# An antibody Fv against the helical face of ribosomal protein L29

The target, 50S ribosomal protein L29 from Chromatiaceae, presents a helical surface where leucines, valines and alanines lie among glutamates, arginines and lysines. A binder has to cover the nonpolar patches while leaving the neighboring charges either a partner or access to water. All effects on binding described here are estimated from computed structures, and neither has been checked by experiment.

Target sequence: MEPQSSAAELSERKRRRIRLARLEADVAYFQARLEMIGEPRSANQLTQRKAFALLLKTVSTKVAKVQRERPG

Starting Fv: VH: EVQLVESGAEVKKPGSSVKVSCKASGGSISNQPMSWVRQAPGQGLEWMGRILAVADILRYAQKFQGRVTITADESTSTAYMELSSLRSEDTAVYYCAREHQLGPYNVMDYWGQGTTVTVSS VL: QSALTQPASVSGSLGQSVTISCTGTSSDQGYYGYVSWYQQHPGKAPNLMIYDTNRASGVSNRFSGSKSGNTASLTISGLQAEDEADYYCSSSANIIPSVFGGGTKLTVL

A model of the two together, with the target as the first chain:
Amino acid sequence: MEPQSSAAELSERKRRRIRLARLEADVAYFQARLEMIGEPRSANQLTQRKAFALLLKTVSTKVAKVQRERPG
Amino acid sequence: EVQLVESGAEVKKPGSSVKVSCKASGGSISNQPMSWVRQAPGQGLEWMGRILAVADILRYAQKFQGRVTITADESTSTAYMELSSLRSEDTAVYYCAREHQLGPYNVMDYWGQGTTVTVSS
Amino acid sequence: QSALTQPASVSGSLGQSVTISCTGTSSDQGYYGYVSWYQQHPGKAPNLMIYDTNRASGVSNRFSGSKSGNTASLTISGLQAEDEADYYCSSSANIIPSVFGGGTKLTVL
């Protein structure tokens, strides 16, 4: 039995929306953590800033990838 | 207390470029996004783009893609917006705005005073 | 691609209440989940008034934000002359493009 293309399209849009929502939540968390650090005053804070900046860059790449995968 | 001070007014000819600066006093621009928003005379606010300098993340509004370049100099706490191939419809006030993350909310909580760019022959 | 629709103008008399609407598509509201409201007086930079349903620091309790479905609303009670300004809703997420509504001119009669 062949799948319904309309149902498959709706399902894929929902899954994409869920993926984007999760990435957006990660961005909000990482950005909030980055802002809390401010100007790093210790080696630990400097390491944390680098980590959150890298995580934000990674999420940014994932967001762009998901946006390019949009059907249509 | 963060204040954003923009460069002075500019008069430009069509086809040229303009580069507006936005200096943050009382803080660094590294860890918070900086947006550029313009407003043509009698018109609404129009978001142009955003930079998060610490992560080298840039986003541009589709309308300006290919003509706008947003940069930052972390050592001087200054952001820049350059708009090329100017047309008369680019006549506007150009604002910089700092973004702030309030839990799940992202807001533009501090704004520069605006830079008037006039494009005329 | 998202659009936020605002009425071009609203008016109210001194002491009365007005409500300004901001309507997006279901996907825009679901993707960002909220809007923020900015007030702009002539010749001045915008000021943040409301984020989602919260008042920004220093904003009078005459200003309130609410939402239902894909429509957000800014309500200004006890209208005063200084409330005459342009009002913008905005949808923003950190590394995703932002958008402003077209703006609403409030006239105080």
């Amino acid at each position: 039995m062949e799948p319904q293309s309309s149902a498959a399209e709706l399902s894929e849009r929902k899954r994409r929306r869920i993926r984007l929502a999760r990435l957006e939540a990660d961005v909000a968390y990482f950005q909030a953590r980055l802002e809390m650090i401010g100007e790093p005053r210790s080696a630990n804070q400097l390491t944390q800033r680098k980590a959150f900046a890298l995580l934000l860059k990674t999420v940014s790449t994932k967001v762009a990838k998901v946006q390019r995968e949009r059907p249509g | 207390e963060v204040q954003l001070v923009e460069s002075g007014a500019e008069v430009k000819k069509p086809g040229s470029s303009v580069k507006v600066s936005c200096k943050a006093s009382g803080g660094s621009i590294s860890n918070q996004p900086m947006s550029w928003v313009r407003q043509a005379p009698g018109q609404g606010l129009e978001w142009m783009g955003r930079i998060l300098a610490v992560a080298d993340i840039l986003r541009y509004a589709q309308k300006f893609q290919g003509r706008v370049t947003i940069t930052a100099d972390e050592s001087t706490s200054t952001a820049y917006m350059e708009l090329s191939s100017l047309r008369s419809e680019d006549t506007a006030v150009y604002y910089c705005a700092r973004e702030h993350q309030l839990g799940p909310y992202n807001v533009m909580d501090y704004w520069g005073q605006g830079t008037t760019v006039t494009v005329s022959s | 691609q998202s659009a936020l629709t605002q009425p071009a103008s609203v008016s109210g008399s001194l002491g009365q209440s007005v409500t300004i609407s901001c309507t997006g598509t279901s996907s825009d509201q679901g993707y960002y989940g909220y809007v923020s409201w900015y007030q702009q007086h002539p010749g001045k930079a915008p000021n943040l008034m409301i984020y989602d349903t919260n008042r920004a620091s220093g904003v009078s309790n005459r200003f309130s934000g609410s939402k239902s479905g894909n429509t957000a609303s800014l309500t200004i009670s006890g209208l005063q002359a200084e409330d005459e300004a342009d009002y913008y809703c905005s949808s923003s997420a950190n590394i995703i493009p932002s958008v402003f509504g077209g703006g609403t001119k409030l006239t105080v009669l």

Numbering runs sequentially along each chain. Binder residues are labeled heavy or light, and the others belong to the target. Each variant is compared with the parent sequence, the best design at that point.

## The heavy-chain loops and light CDR3

Heavy L52W+G103N enlarges two residues on the fringe of the interface: heavy Leu52 grazes target Gln31 and Leu56, and heavy Gly103 grazes Ala28. With these mutations, the modeled association seems to deteriorate sharply. No reliable binding pose emerges. There may be too little room for the indole, or heavy CDR3 may need glycine's flexibility.

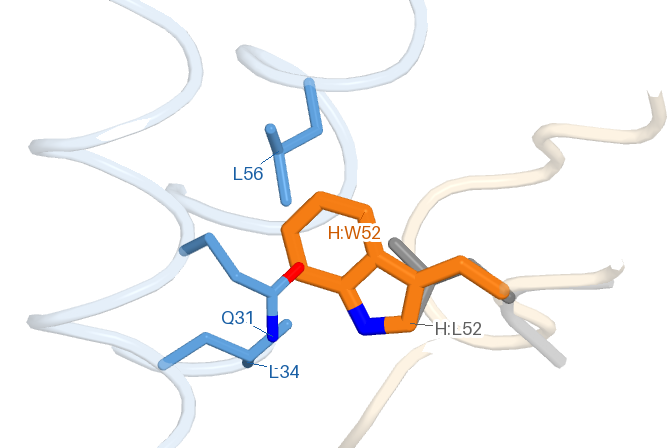
Heavy L52W, laid onto the parent pose, with the old side chain gray, the new one orange and target Gln31, Leu34 and Leu56 blue. Each close-up shows one of several predicted models, with close polar atoms joined by dashes; the text follows the consensus of the predictions, so the two can differ.

Heavy E99H + light I96G replaces a glutamate just within reach of target Glu35 and an isoleucine that brushes Val63 and Gln67. Predicted affinity is higher, and this variant becomes the parent sequence. Heavy His99 stays at the margin of Glu35, light Gly96 makes no steady contact, and light Tyr31 gains packing against target Glu24. Relief of repulsion between acids is a plausible cause, although a more flexible light CDR3 could also contribute.

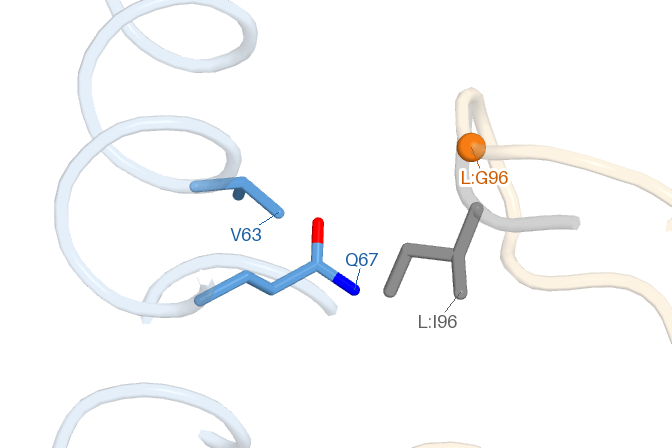
Light I96G near target Val63 and Gln67.

Heavy H100N+Q101Y alters the loop facing target Glu35. Heavy His100 hydrogen-bonds to that acid, while heavy Gln101 bonds to it through the backbone and lies against Ala28, Gln31 and Ala32. As far as predicted binding goes, the pair is strongly detrimental. The Fv cannot be placed with confidence, perhaps because asparagine falls short of the acid or tyrosine fits poorly against the helix.

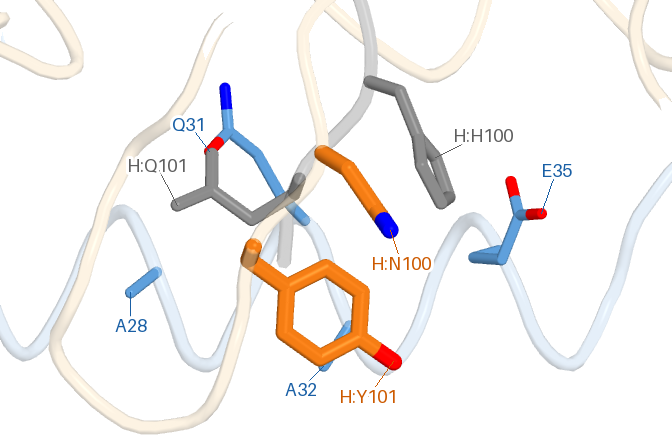
Heavy H100N+Q101Y with target Ala28, Gln31, Ala32 and Glu35.

In heavy I57L + light A93S, the original isoleucine rests on target Leu56 and Lys57, and the alanine hardly reaches Glu24. Binding-wise, the variant is predicted to be badly impaired. Light Ser93 forms a hydrogen bond to Glu24, and heavy Leu57 contacts Leu56 and Ser60. However, heavy Pro33 loses target Gln31, and light Tyr31 loses Leu20 and Glu24. These wider packing losses appear to outweigh the new bond.

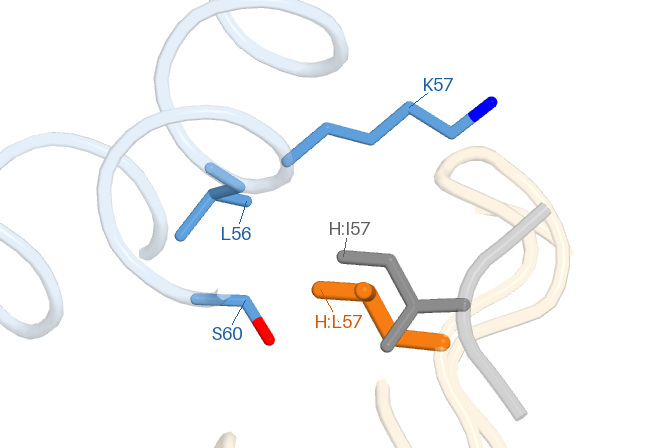
Heavy I57L beside target Leu56, Lys57 and Ser60.

Heavy V54I+Q101F changes a valine seated among target Leu34, Arg49 and Ala53, along with the glutamine covering Ala28, Gln31 and Ala32. Applied to this binder, the pair is predicted to be very detrimental. No dependable complex results. Added bulk at either site could be responsible.

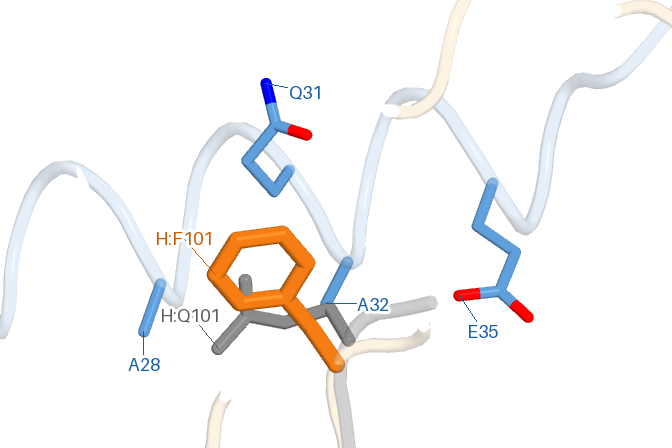
Heavy Q101F with target Ala28, Gln31, Ala32 and Glu35.

Heavy Q32Y replaces a CDR1 glutamine lying against target Glu35. The binder bearing it underperforms the parent sequence in predicted binding. Tyrosine keeps the Glu35 contact, but the pose shifts and light Asn94 loses its packing with target Val27. Accommodating the large ring probably disturbs the fit elsewhere.

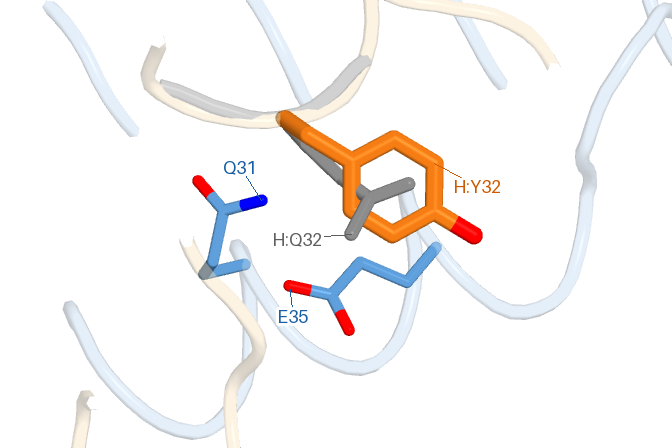
Heavy Q32Y near target Gln31 and Glu35.

Heavy V54W+D56Y puts aromatics into CDR2, where the valine contacts target Leu34, Arg49 and Ala53 and the aspartate holds Lys57 by a salt bridge and a backbone hydrogen bond. With this pair, computed association seems to deteriorate greatly. The pose becomes uncertain. Tryptophan may overfill the valine's site, and tyrosine cannot supply the charge that paired with the lysine.

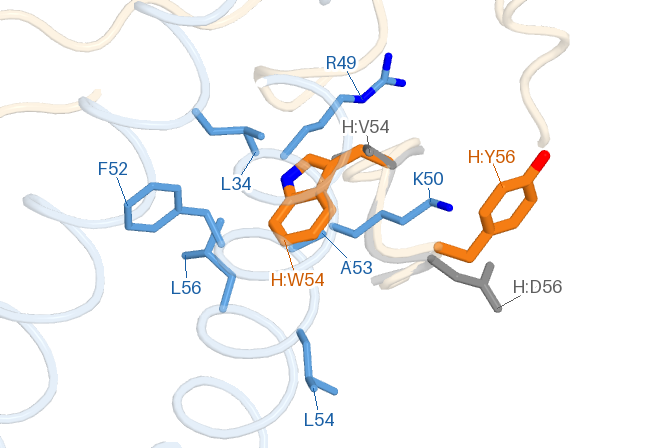
Heavy V54W+D56Y, laid onto the parent pose, among target residues including Leu34, Arg49, Ala53 and Leu56.

## The CDR1 loops and the helix from target Arg17 to Glu35

Light G30L adds a hydrophobic side chain where glycine only skims target Arg17. Predicted affinity is similar to that of the parent sequence, which is retained. The leucine finds no lasting partner, and light Tyr31 loses contact with target Leu20. This position seems to offer little nonpolar surface to bury.

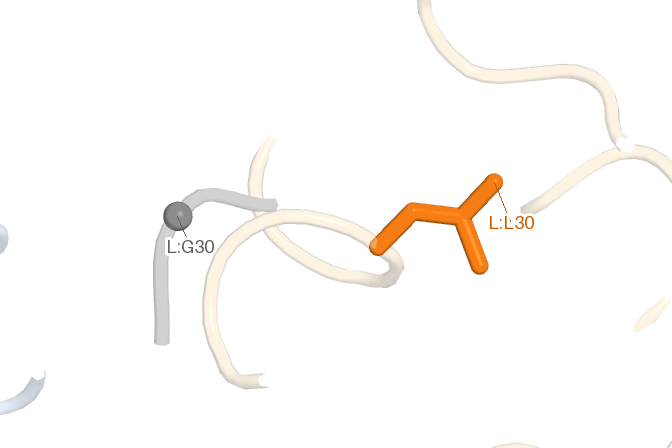
Light G30L, with the parent binder laid onto the variant's pose.

Light G30D places an acid at the same glycine near target Arg17. As far as modeled binding goes, it is neutral, and it is not carried forward. The aspartate does form a salt bridge with Arg17. At the edge of an interface, such a pairing may only just repay the cost of displacing water from the charges.

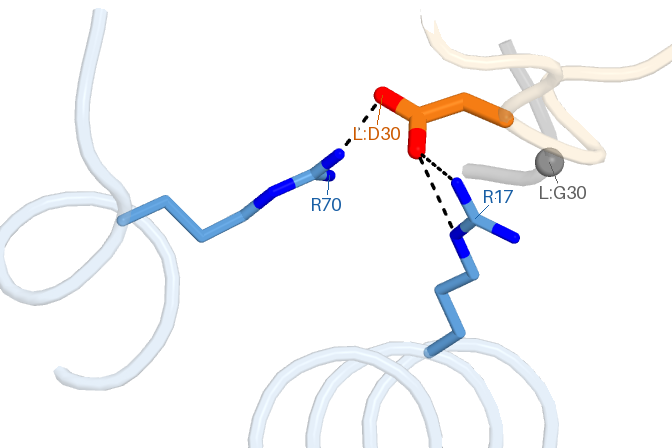
Light G30D with target Arg17 and Arg70.

Heavy N31D + light N94D turns two amides into acids. Heavy Asn31 hydrogen-bonds to the backbone of target Leu34 and Gly38, and through its own backbone to Gln31. Light Asn94 bonds to target Glu24 and touches Val27. Binding-wise, the variant is expected to be severely impaired. It has no well-defined pose. Aspartate's side chain cannot donate hydrogen bonds, so it probably suits neither the backbone carbonyls nor Glu24, which would also repel it.

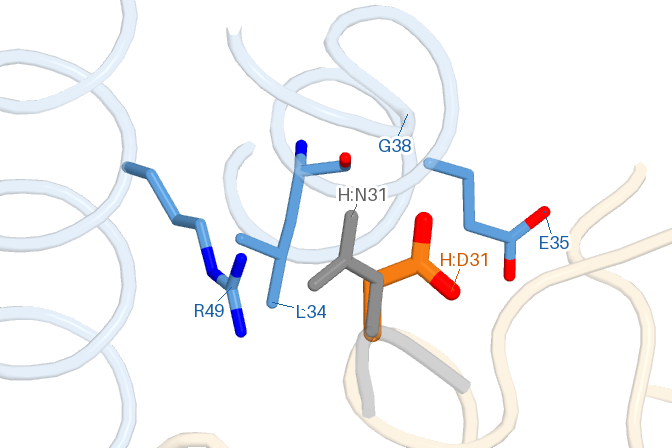
Heavy N31D, laid onto the parent pose, with target Leu34, Glu35, Gly38 and Arg49.

Heavy Q101Y alone replaces the glutamine that spans target Ala28, Gln31 and Ala32 and bonds to Glu35. Applied to this binder, it is predicted to be highly detrimental, leaving no trustworthy pose. Tyrosine is therefore enough to cause a large loss without heavy H100N. A rigid ring probably cannot follow the helix surface as glutamine does.

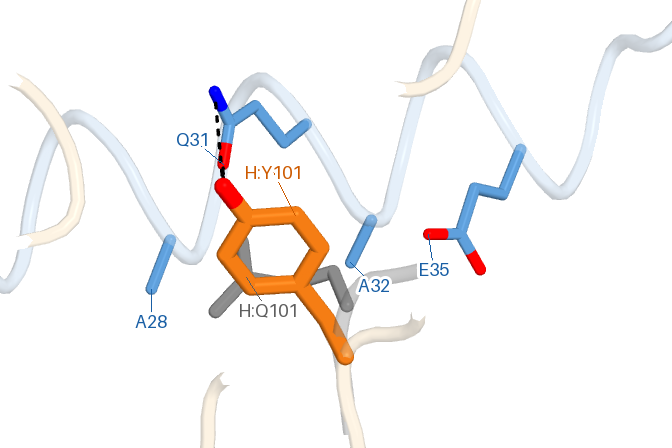
Heavy Q101Y beside target Ala28, Gln31, Ala32 and Glu35.

Light G30S gives the glycine bordering target Arg17 a small polar side chain. The binder bearing it is predicted to perform like the parent sequence, so glycine stays. Serine makes no persistent contact. Together with leucine and aspartate, it suggests a tolerant position that contributes little.

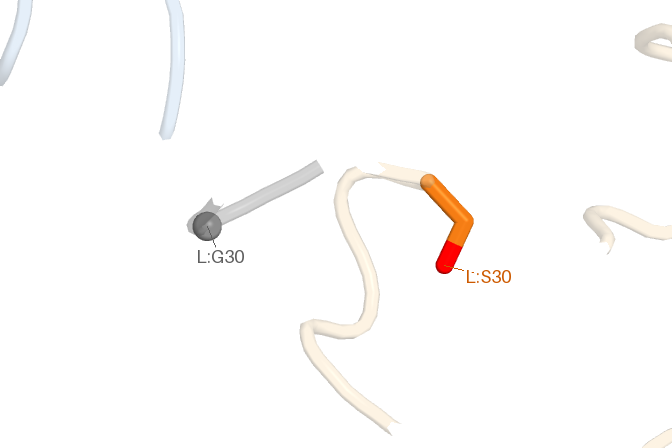
Light G30S, with the parent binder laid onto the variant's pose.

## Light CDR3 and the heavy-chain contacts across the site

Light A93V+I95R changes the alanine just touching target Glu24 and the isoleucine resting on Val27 and Ser60. With these mutations, predicted association seems to deteriorate steeply. No convincing arrangement is found. Arginine may bring a charge onto a nonpolar patch, while the branched valine may crowd the loop.

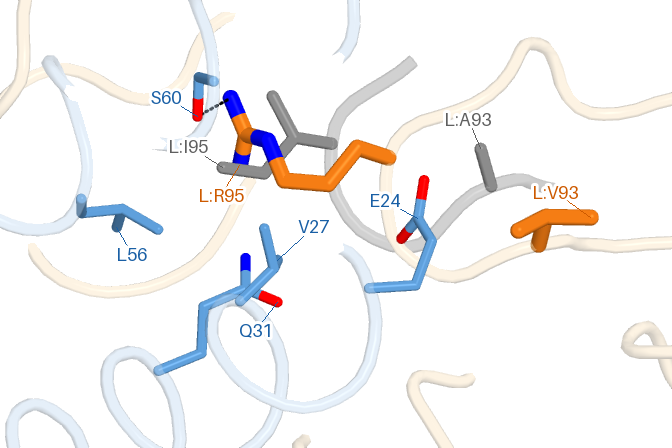
Light A93V+I95R with target Glu24, Val27, Gln31, Leu56 and Ser60.

Heavy A55Q + light I95F enlarges an alanine set against target Ala53 and the same isoleucine on Val27 and Ser60. Computed affinity is much lower than for the parent sequence. The binding geometry is unresolved, and a likely explanation is that one or both sites lack room for a larger side chain.

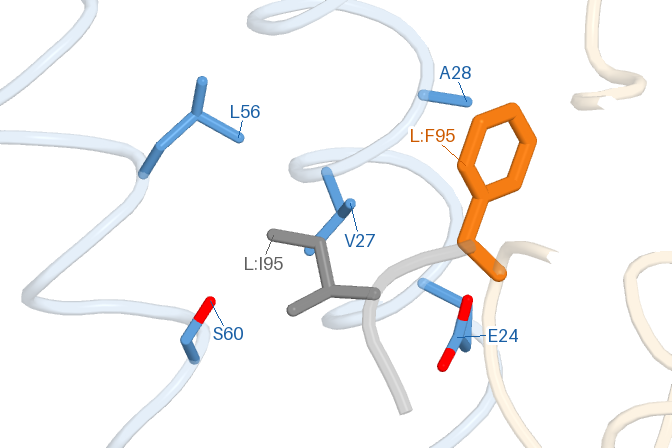
Light I95F, laid onto the parent pose, with target Glu24, Val27, Ala28, Leu56 and Ser60.

Heavy Q32H substitutes histidine for the glutamine against target Glu35. As far as predicted binding goes, it is beneficial, and it joins the parent sequence. Histidine keeps the Glu35 contact, and heavy Leu52 now packs against target Leu34. Since tyrosine fares worse here, the gain probably reflects imidazole's smaller size and polar character beside the acid.

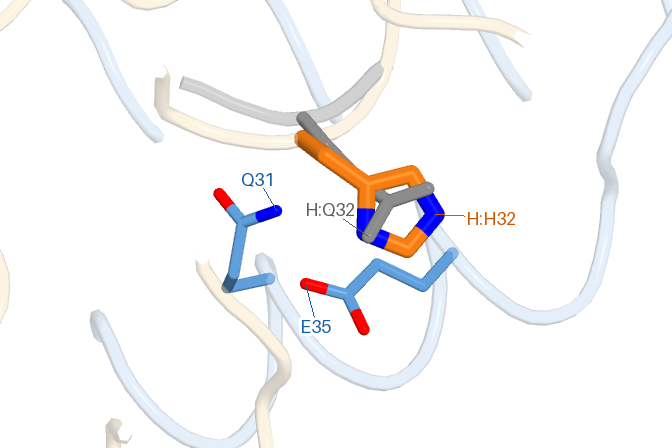
Heavy Q32H near target Gln31 and Glu35.

Heavy R59Y + light A93S replaces an arginine hydrogen-bonded to target Gln67 and the alanine at the edge of Glu24. Binding-wise, the variant is predicted to be improved, and both mutations are carried forward. Heavy Tyr59 has no stable target contact, while light Ser93 bonds to Glu24. Light Ile95 leaves target Ser60 and gains Leu20 and Glu24. Better seating of light CDR3 may explain the gain, though neither mutation is tested alone. The result also points to heavy I57L as the likelier liability in the earlier pairing with light A93S.

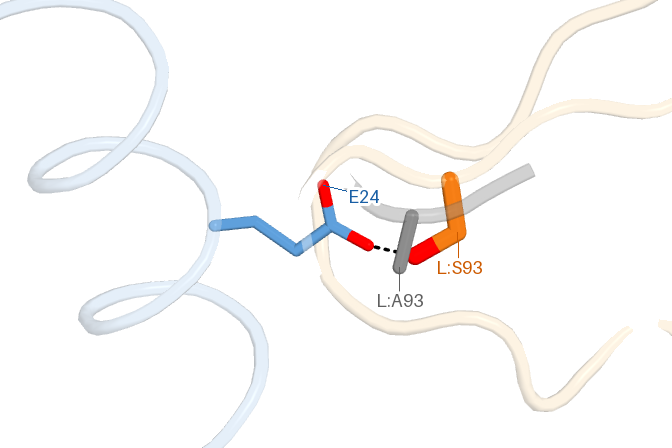
Light A93S beside target Glu24.

Light S93T+N94Y changes neighbors that hydrogen-bond to target Glu24, with the asparagine also touching Val27. Applied to this binder, the pair is predicted to be detrimental. Threonine makes no steady contact, and tyrosine keeps Val27 but bonds to Gln31 instead. Light Ile95 loses target Leu20 and Glu24, and heavy Ile57 loses Ser60. The new bond apparently cannot replace the network around Glu24.

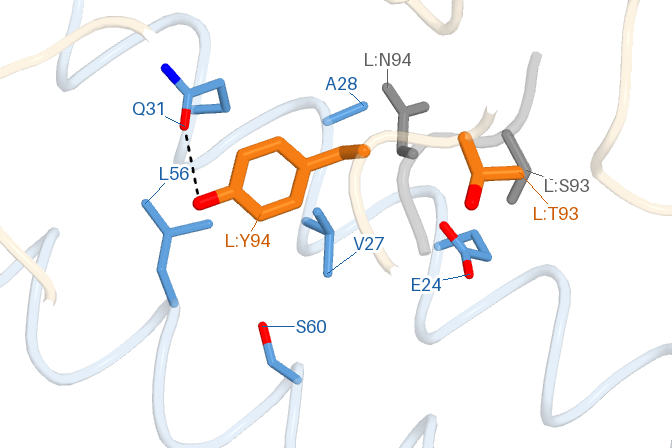
Light S93T+N94Y among target residues including Glu24, Val27 and Gln31.

Heavy Q101F + light N94S replaces the glutamine on target Ala28, Gln31 and Ala32 and the asparagine on Glu24 and Val27. The binder bearing both underperforms the parent sequence by a wide predicted margin. Serine preserves hydrogen bonding to Glu24 and contact with Val27. Phenylalanine keeps the backbone bond to Glu35 and packs with Ala28, Gln31 and Glu35, though no longer Ala32. These contacts do not explain so large a loss, but every variant with an aromatic at heavy position 101 fares badly.

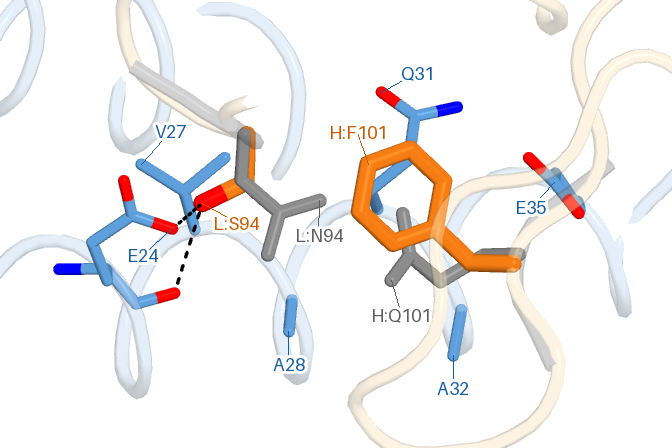
Heavy Q101F + light N94S with target Glu24, Val27, Ala28, Gln31, Ala32 and Glu35.

## The whole interface

The best design carries heavy Q32H+R59Y+E99H and light A93S+I96G. Its predicted binding is far better than that of the starting Fv, and its interface is modeled with moderate confidence.

Final Fv: VH: EVQLVESGAEVKKPGSSVKVSCKASGGSISNHPMSWVRQAPGQGLEWMGRILAVADILYYAQKFQGRVTITADESTSTAYMELSSLRSEDTAVYYCARHHQLGPYNVMDYWGQGTTVTVSS VL: QSALTQPASVSGSLGQSVTISCTGTSSDQGYYGYVSWYQQHPGKAPNLMIYDTNRASGVSNRFSGSKSGNTASLTISGLQAEDEADYYCSSSSNIGPSVFGGGTKLTVL

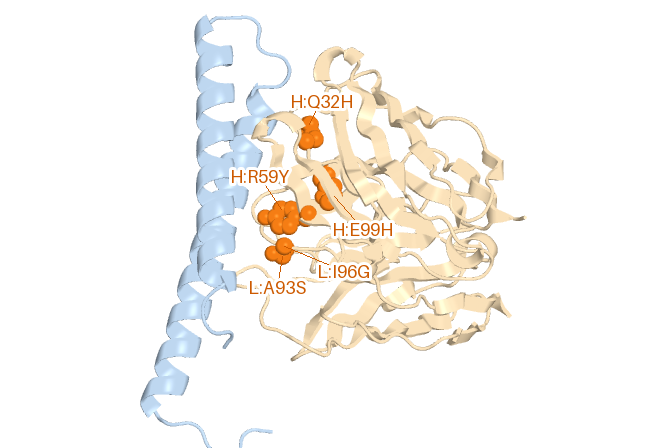
The final complex, with the target pale blue, the binder pale orange and the side chains that differ from the start as orange spheres.

The predictions favor polar partners for the target's acids. Around target Glu35, these are heavy His32, His100 and Gln101, with heavy Asn31 bonding to the nearby backbone. At target Glu24, they are the small hydrogen-bond donors light Ser93 and Asn94. The nonpolar surface is best matched by modest aliphatic side chains: heavy Leu52, Val54, Ala55 and Ile57 across target Leu34, Ala53 and Leu56, and light Ile95 across Leu20, Val27 and Val63.

The clearest changes to avoid, by these predictions, are tyrosine at heavy 32 and aromatics at heavy 101. Paired mutations also argue against acids at heavy 31 and light 94, and against enlarging or reshaping the aliphatic contacts. Light position 30 tolerates varied side chains, but even a salt bridge there brings no predicted gain.